An arginine on a helix of RelB, a bacterial addiction module antitoxin, offers a binder both a positive charge to pair with and a long hydrocarbon stem to lie against. Around it is the mix of hydrophobic and charged residues where the nanobody examined here is modelled to sit. All structures and effects on binding described below come from computation, and none has been measured.

The target sequence: MSFTISYHETVVKQDIPKLSKSDREQIRHAIETKLTESPEVFGKPLRRSLKGYRKLRVGDYRVIFRIEGSIVKILVIQHRSVVYKKTDQRLAA

The starting nanobody: QVQLVESGGGLVQPGGSLRLSCAASGFTSGDFPISYMGWFRQAPGQGLEAVAAIFIFDGSTYYADSVKGRFTISRDNSKNTLYLQMNSLRAEDTAVYYCAALAGSWSGNPDEADYWGQGTLVTVSS

Here is the predicted structure of the unmutated complex.
């Protein structure tokens, strides 16, 4: 089954514009090759306050997403050192 | 594929004005959305120089010191078209002007651009 990728507005306006060209190409490639075909295989389920979300590791970056039907909704793209704090902040808002 | 097409170049006298346009098209679902669009220029025998840029989402602008007060960058949100209004033109503004777009941060480094137009020539001469 093929999945459609949807980016949250804050990912588009805040997360992606901070990436270097090398990092955004690596992340785009991983999203395209892993999350369009098998998001439940490549995305590790998260727990507690992040129950229902999954993460994909791409180098030092983490992609936080949720699967809704045939749509993968990207919530956060951030460095591993800040990704959970940023995710909590974005969900609280 | 994203395509950038420039127009509006030509021959103009010192002190004159020109308006460059850059039409963007061809966005696909696999591409990251564009966050900046801007202009670079290359004078004969010189490297690429950043001229101006605009952040798509809030309209913030950047200008090279050499063009501040004379050039204005703007964008028509409804048409995905970028403009560069060039006033008080000088001989040193003679160059091929390139439209560029990128999904990352703007630093003025041409290596960070993801997409390029083919260029439009501006000649400032009497």
């Amino acid at each position: 089954m093929s999945f459609t990728i949807s980016y949250h507005e804050t990912v588009v306006k805040q997360d992606i514009p901070k990436l270097s060209k090398s990092d955004r190409e690596q992340i785009r490639h991983a999203i395209e090759t892993k999350l369009t075909e098998s998001p439940e295989v490549f995305g590790k389920p998260l727990r507690r306050s992040l129950k229902g979300y999954r993460k994909l590791r791409v180098g030092d970056y983490r992609v936080i997403f949720r699967i809704e039907g045939s749509i993968v909704k990207i919530l956060v793209i951030q460095h591993r050192s800040v990704v959970y704090k940023k995710t909590d902040q974005r969900l609280a808002a | 594929q994203v395509q950038l097409v420039e127009s509006g170049g030509g021959l103009v006298q010192p002190g004159g004005s020109l308006r460059l346009s850059c039409a963007a098209s061809g966005f696909t679902s696999g591409d990251f959305p564009i966050s900046y669009m801007g202009w670079f220029r290359q004078a004969p025998g010189q490297g690429l120089e950043a001229v101006a840029a605009i952040f798509i989402f809030d309209g913030s602008t950047y200008y090279a010191d050499s063009v501040k007060g004379r050039f204005t960058i703007s964008r028509d949100n409804s048409k995905n078209t970028l403009y560069l209004q060039m006033n008080s033109l000088r001989a040193e503004d003679t160059a091929v002007y390139y439209c560029a777009a990128l999904a990352g941060s703007w630093s003025g480094n041409p290596d960070e651009a993801d997409y390029w137009g083919q260029g439009t020539l501006v000649t400032v001469s009497s």

That arginine is the target's Arg24. In the starting design, which is the first running best, it meets the binder's Phe32 in CDR1 and Glu112 and Asp114 in CDR3. Each candidate applies its substitutions to the running best and is compared with it.

The first candidate puts arginine in place of Glu112 and is predicted to destabilize the complex. The backbone of Glu112 hydrogen-bonds to target Arg24, whereas the variant has no reliable pose. A positive side chain may be unwelcome beside the target's Arg24 and Lys21.

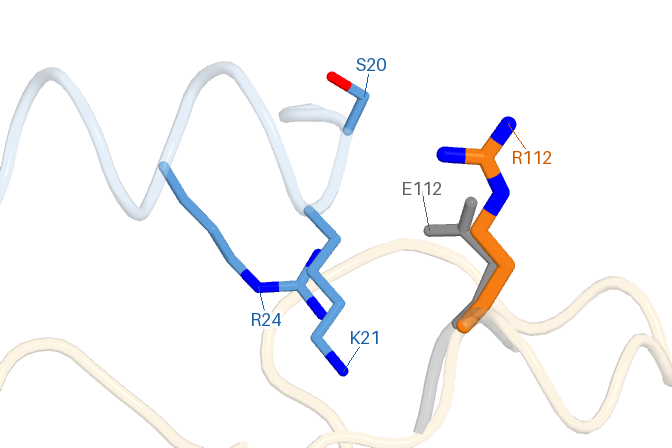
Arginine (orange) in place of Glu112 (gray), overlaid on the earlier pose, with target Ser20, Lys21 and Arg24 in blue. Throughout, dashed lines are the polar contacts of just the one model drawn; the text counts only contacts that most of the models share.

Tryptophan in place of Ser35, in CDR1, is also predicted to destabilize the complex. The small serine rests against target Pro17. With tryptophan the binding arrangement becomes uncertain, perhaps because the double ring needs more room than the site offers.

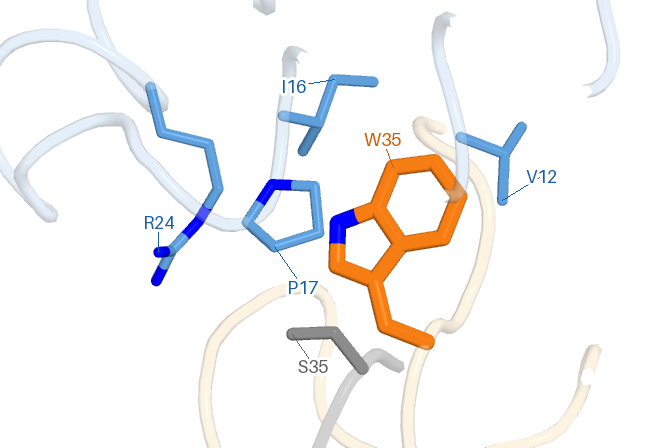
Tryptophan in place of Ser35, with target Val12, Ile16, Pro17 and Arg24.

Combining aspartate in place of Gly104 with tryptophan in place of Glu112, both in CDR3, is predicted to destabilize the complex. Gly104 only grazes target Ile16, Pro17, Leu19 and Arg24, while Glu112 supplies its backbone hydrogen bond. Neither replacement can be placed with confidence, and their effects cannot be separated.

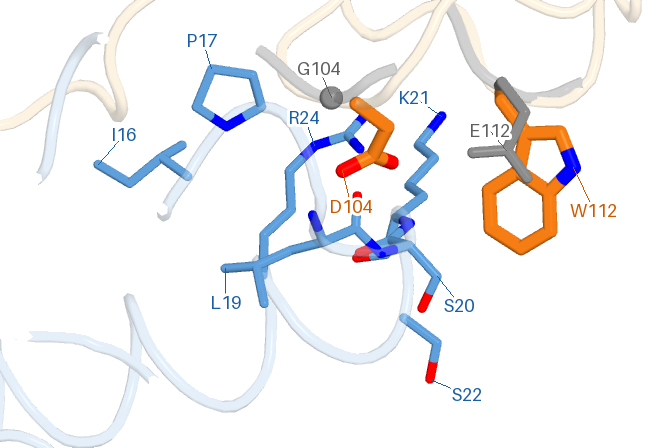
Aspartate in place of Gly104 and tryptophan in place of Glu112, overlaid on the earlier pose, with target residues including Pro17, Lys21 and Arg24.

With leucine in place of Phe32, the prediction is a less stable complex. The phenylalanine nestles among target Tyr7, Ile16, Arg24, Ile27 and Arg28, and the leucine variant finds no dependable fit. Leucine is also hydrophobic, so the ring's size and flat shape probably matter.

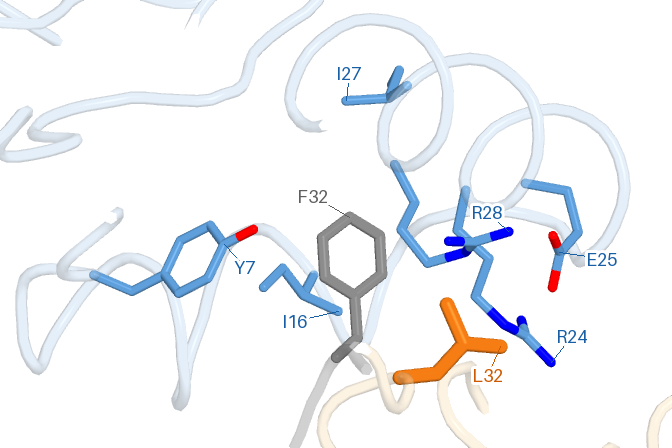
Leucine in place of Phe32, overlaid on the earlier pose, with target Tyr7, Ile16, Arg24, Ile27 and Arg28.

The next candidate carries lysine in place of Gly30 and threonine in place of Ala103, a pair predicted to destabilize the complex. Gly30 in CDR1 brushes target Arg28 and Glu32, and Ala103 in CDR3 brushes target Ile16, Pro17 and Arg24. The new pose is unresolved, and either substitution could be responsible.

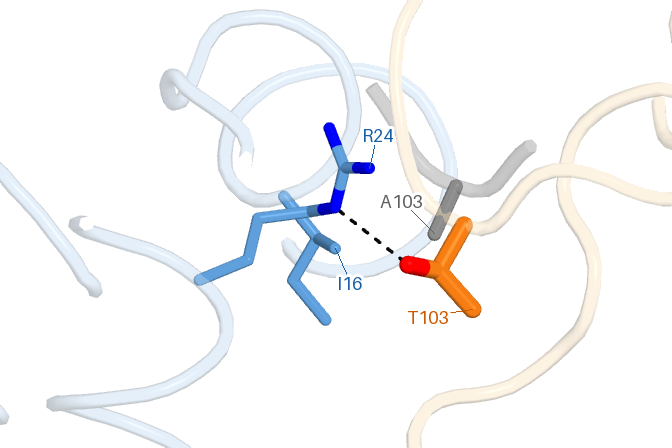
Threonine in place of Ala103, with target Ile16 and Arg24.

Tyrosine in place of Pro33, in CDR1, is predicted to destabilize the complex. Proline lies against target Val12, but the tyrosine's position cannot be trusted. A compact ring that restrains the backbone may suit this spot better than a long aromatic side chain.

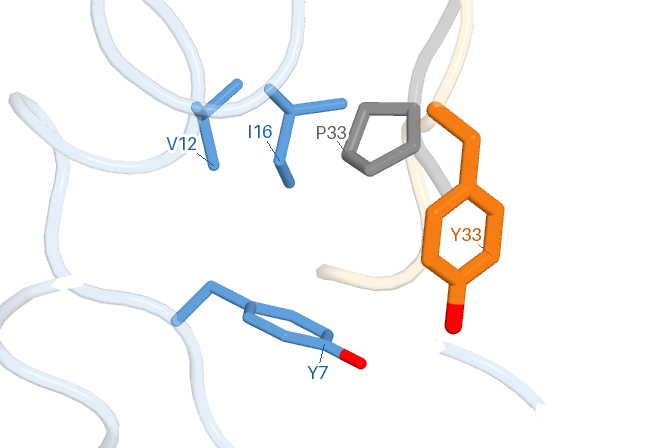
Tyrosine in place of Pro33, overlaid on the earlier pose, with target Tyr7, Val12 and Ile16.

In CDR2, leucine in place of Phe55 lowers the predicted stability of the complex. Phe55 makes only glancing contact with target Lys13 and Pro17, and the variant has no settled pose. These contacts do not explain the loss.

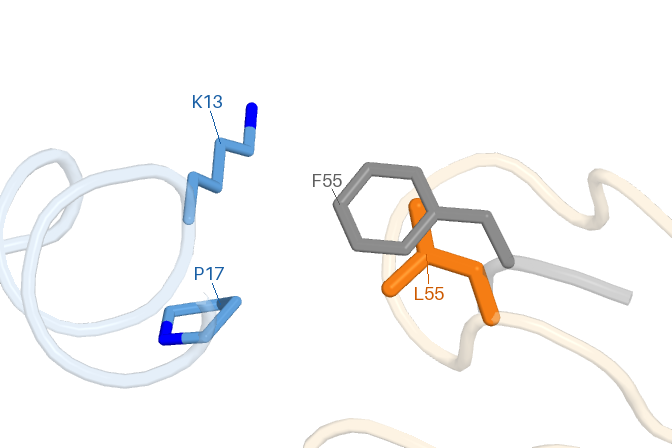
Leucine in place of Phe55, with target Lys13 and Pro17.

A candidate with tryptophan in place of Ala103 is predicted to destabilize the complex. Alanine just reaches target Ile16, Pro17 and Arg24, and tryptophan yields no credible arrangement. Light contact need not mean that there is space to fill.

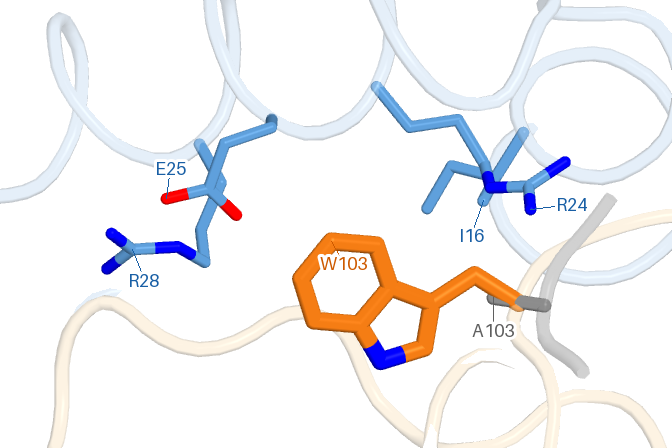
Tryptophan in place of Ala103, with target Ile16, Arg24, Glu25 and Arg28.

Serine in place of Gly30, together with tyrosine in place of Phe57, is predicted to stabilize the complex greatly. Where glycine hardly met the target, Ser30 forms a backbone hydrogen bond to target Tyr7 and rests on target Glu32. Its neighbour Ser29 now lies against the target's strand at Thr4 and Ile5, hydrogen-bonding to the Ile5 backbone. In CDR2, Tyr57 covers target Val12 and Lys13 as phenylalanine did.

The new contacts cluster around Ser30, which suggests a better seated CDR1, although neither substitution is tested alone. Both carry forward in the new running best.

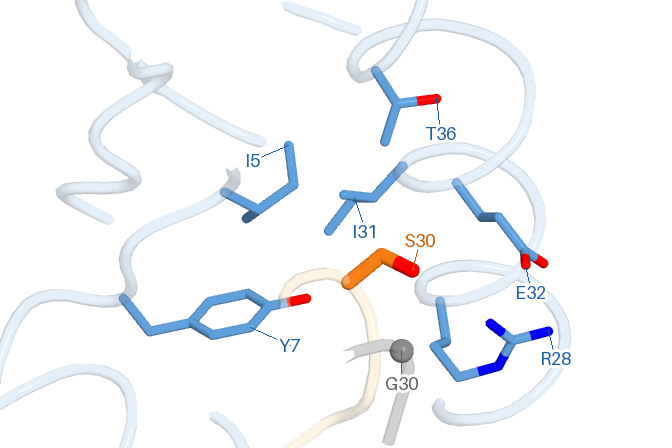
Serine in place of Gly30, with target Ile5, Tyr7, Arg28, Ile31, Glu32 and Thr36.

Leucine in place of Pro33 is predicted to destabilize the complex severely. The proline now touches both Tyr7 and Val12 of the target, and with leucine the pose is in doubt. Since tyrosine also fared poorly here, proline's compactness or rigidity is probably what counts.

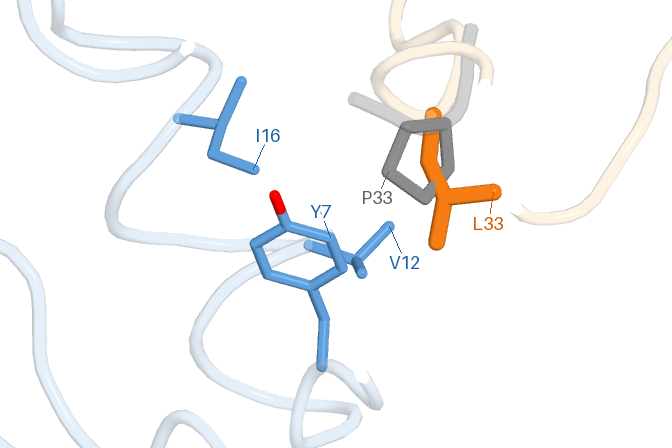
Leucine in place of Pro33, with target Tyr7, Val12 and Ile16.

One position along, proline in place of Ile34 is predicted to stabilize the complex, and it joins the running best. Neither residue keeps a steady contact with the target, so contacts give no explanation. A second consecutive proline might help hold CDR1 in its binding shape.

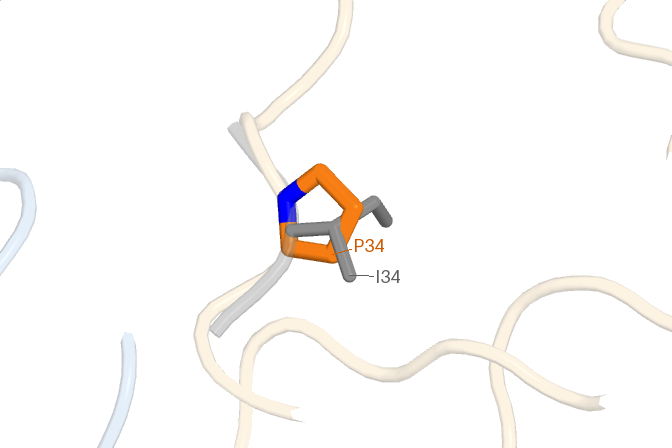
Proline in place of Ile34, with no target residue near enough to draw.

Proline in place of Phe32 and glutamate in place of Asp111 together bring a large predicted destabilization. In the running best, Phe32 reaches target Ile77 as well as its earlier partners, while Asp111 in CDR3 skims target Lys21. The variant cannot be reliably positioned. Losing the ring is the likelier cause, though the pairing leaves that unproven.

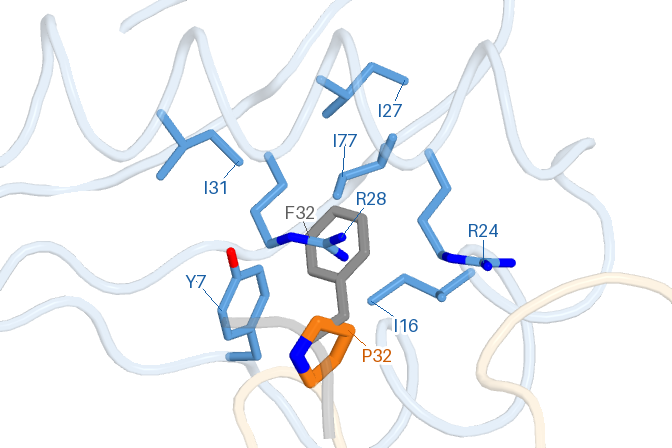
Proline in place of Phe32, with target Tyr7, Ile16, Arg24, Ile27, Arg28, Ile31 and Ile77.

Another candidate has arginine in place of Ser29 and tyrosine in place of Asp31, and is predicted to destabilize the complex sharply. Ser29 holds the target strand at Thr4 and Ile5, and Asp31 forms a salt bridge with target Arg28. No trustworthy pose emerges for the replacements. Two short polar CDR1 residues give way to bulky ones, and either change could disturb the fit.

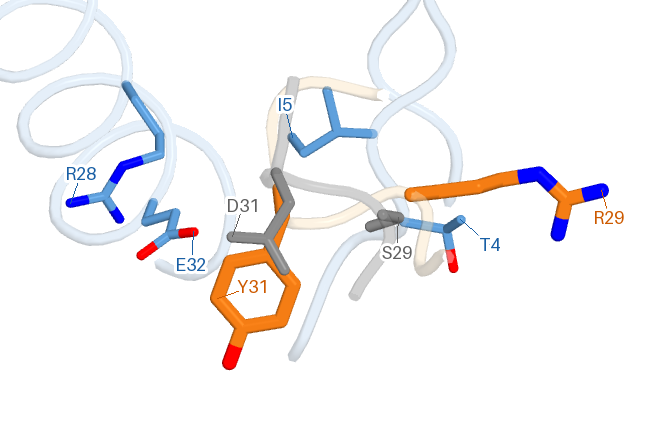
Arginine in place of Ser29 and tyrosine in place of Asp31, with target Thr4, Ile5, Arg28 and Glu32.

Tyrosine in place of Ala103 is predicted to destabilize the complex. The ring presses against target Ile16 and Arg24, which alanine scarcely reached. However, two backbone hydrogen bonds disappear, from binder Glu112 to target Arg24 and from binder Ala113 to target Lys21. Extra bulk here may displace the rest of CDR3, which would also fit the threonine and tryptophan candidates.

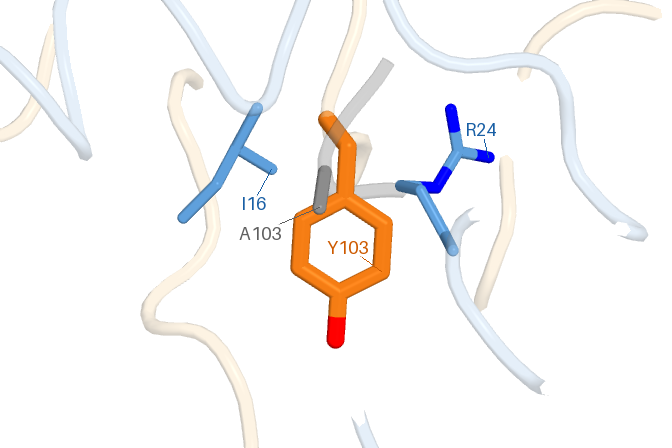
Tyrosine in place of Ala103, with target Ile16 and Arg24.

Phenylalanine in place of Ala113 is predicted to stabilize the complex, making this candidate the running best. The backbone hydrogen bond to target Lys21 dwindles to a faint touch, but packing grows elsewhere: binder Phe32 gains target Leu19, and binder Ser35 and Phe55 settle against target Pro17. The benefit therefore seems indirect, possibly a shift in how the loops sit.

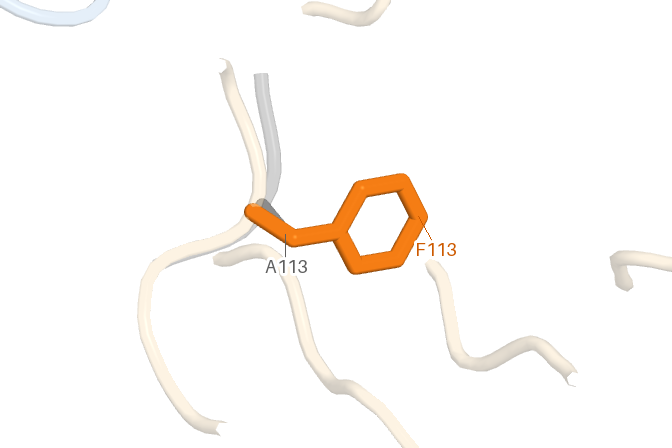
Phenylalanine in place of Ala113, with no target residue within drawing range.

With lysine in place of Asp114, the complex is predicted to be far less stable. Aspartate forms a salt bridge with target Arg24, despite the like charge of target Glu25 nearby. Lysine makes no lasting contact, and the bridge from binder Asp31 to target Arg28 is lost too. Pairing with Arg24 apparently outweighs any repulsion from Glu25.

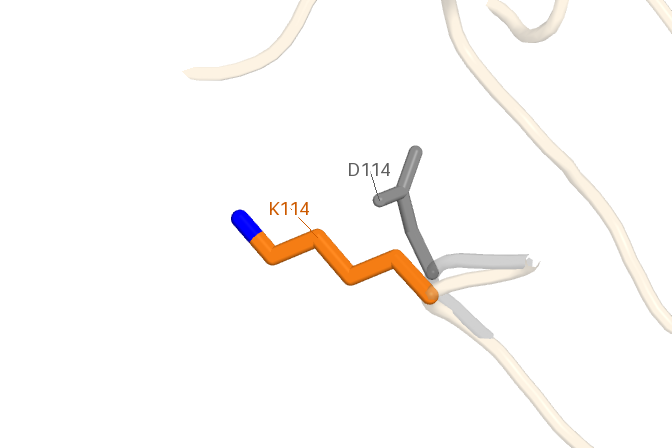
Lysine in place of Asp114, with the earlier binder overlaid on the new pose and no target residue near enough to draw.

Glutamate in place of Phe32 is predicted to destabilize the complex strongly. The ring is surrounded by target Tyr7, Ile16, Leu19, Arg24, Ile27, Arg28, Ile31 and Ile77, while the glutamate variant has no convincing pose. Despite the two arginines, this pocket is largely nonpolar, and burying a charge there is probably costly.

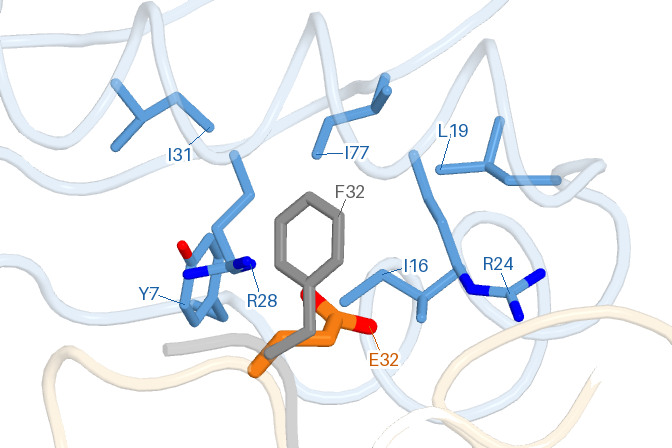
Glutamate in place of Phe32, overlaid on the earlier pose, with target Tyr7, Ile16, Leu19, Arg24, Arg28, Ile31 and Ile77.

The best design overall carries serine in place of Gly30, proline in place of Ile34, tyrosine in place of Phe57 and phenylalanine in place of Ala113. Its interface is modelled with confidence, and its complex is predicted to be far more stable than the starting one.

Its sequence: QVQLVESGGGLVQPGGSLRLSCAASGFTSSDFPPSYMGWFRQAPGQGLEAVAAIFIYDGSTYYADSVKGRFTISRDNSKNTLYLQMNSLRAEDTAVYYCAALAGSWSGNPDEFDYWGQGTLVTVSS

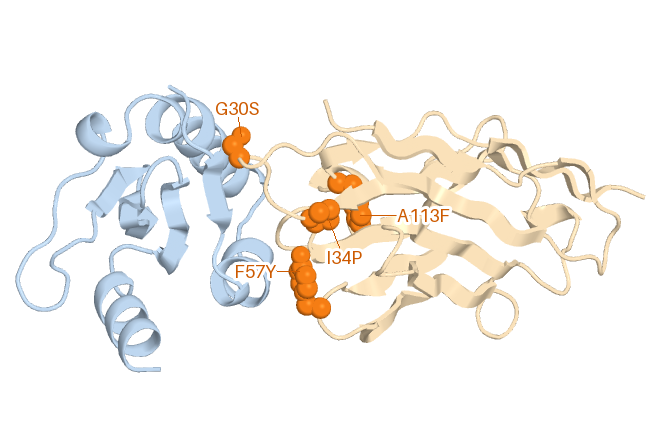
The whole final complex, with the target pale blue, the binder pale orange and the side chains that differ from the start as orange spheres.

Against this target, the predictions favor a binder anchored by CDR1. Phenylalanine at position 32 fills the hydrophobic pocket, and prolines at 33 and 34 probably support the loop. Serines at 29 and 30 hydrogen-bond to the target's strand, while aspartates at 31 and 114 pair with target Arg28 and Arg24. Aromatic residues at binder positions 55 and 57 cover target Pro17, Val12 and Lys13, and phenylalanine at 113 appears to help indirectly. In CDR3, the backbones of Ser105, Asp111 and Glu112 add hydrogen bonds to target Pro17, Leu19, Lys21 and Arg24.

The predictions disfavor replacing the binder's Phe32 or Pro33, putting leucine at 55, placing large aromatic side chains at 35 or 103, and bringing a positive charge to 112 or 114, beside the target's Arg24.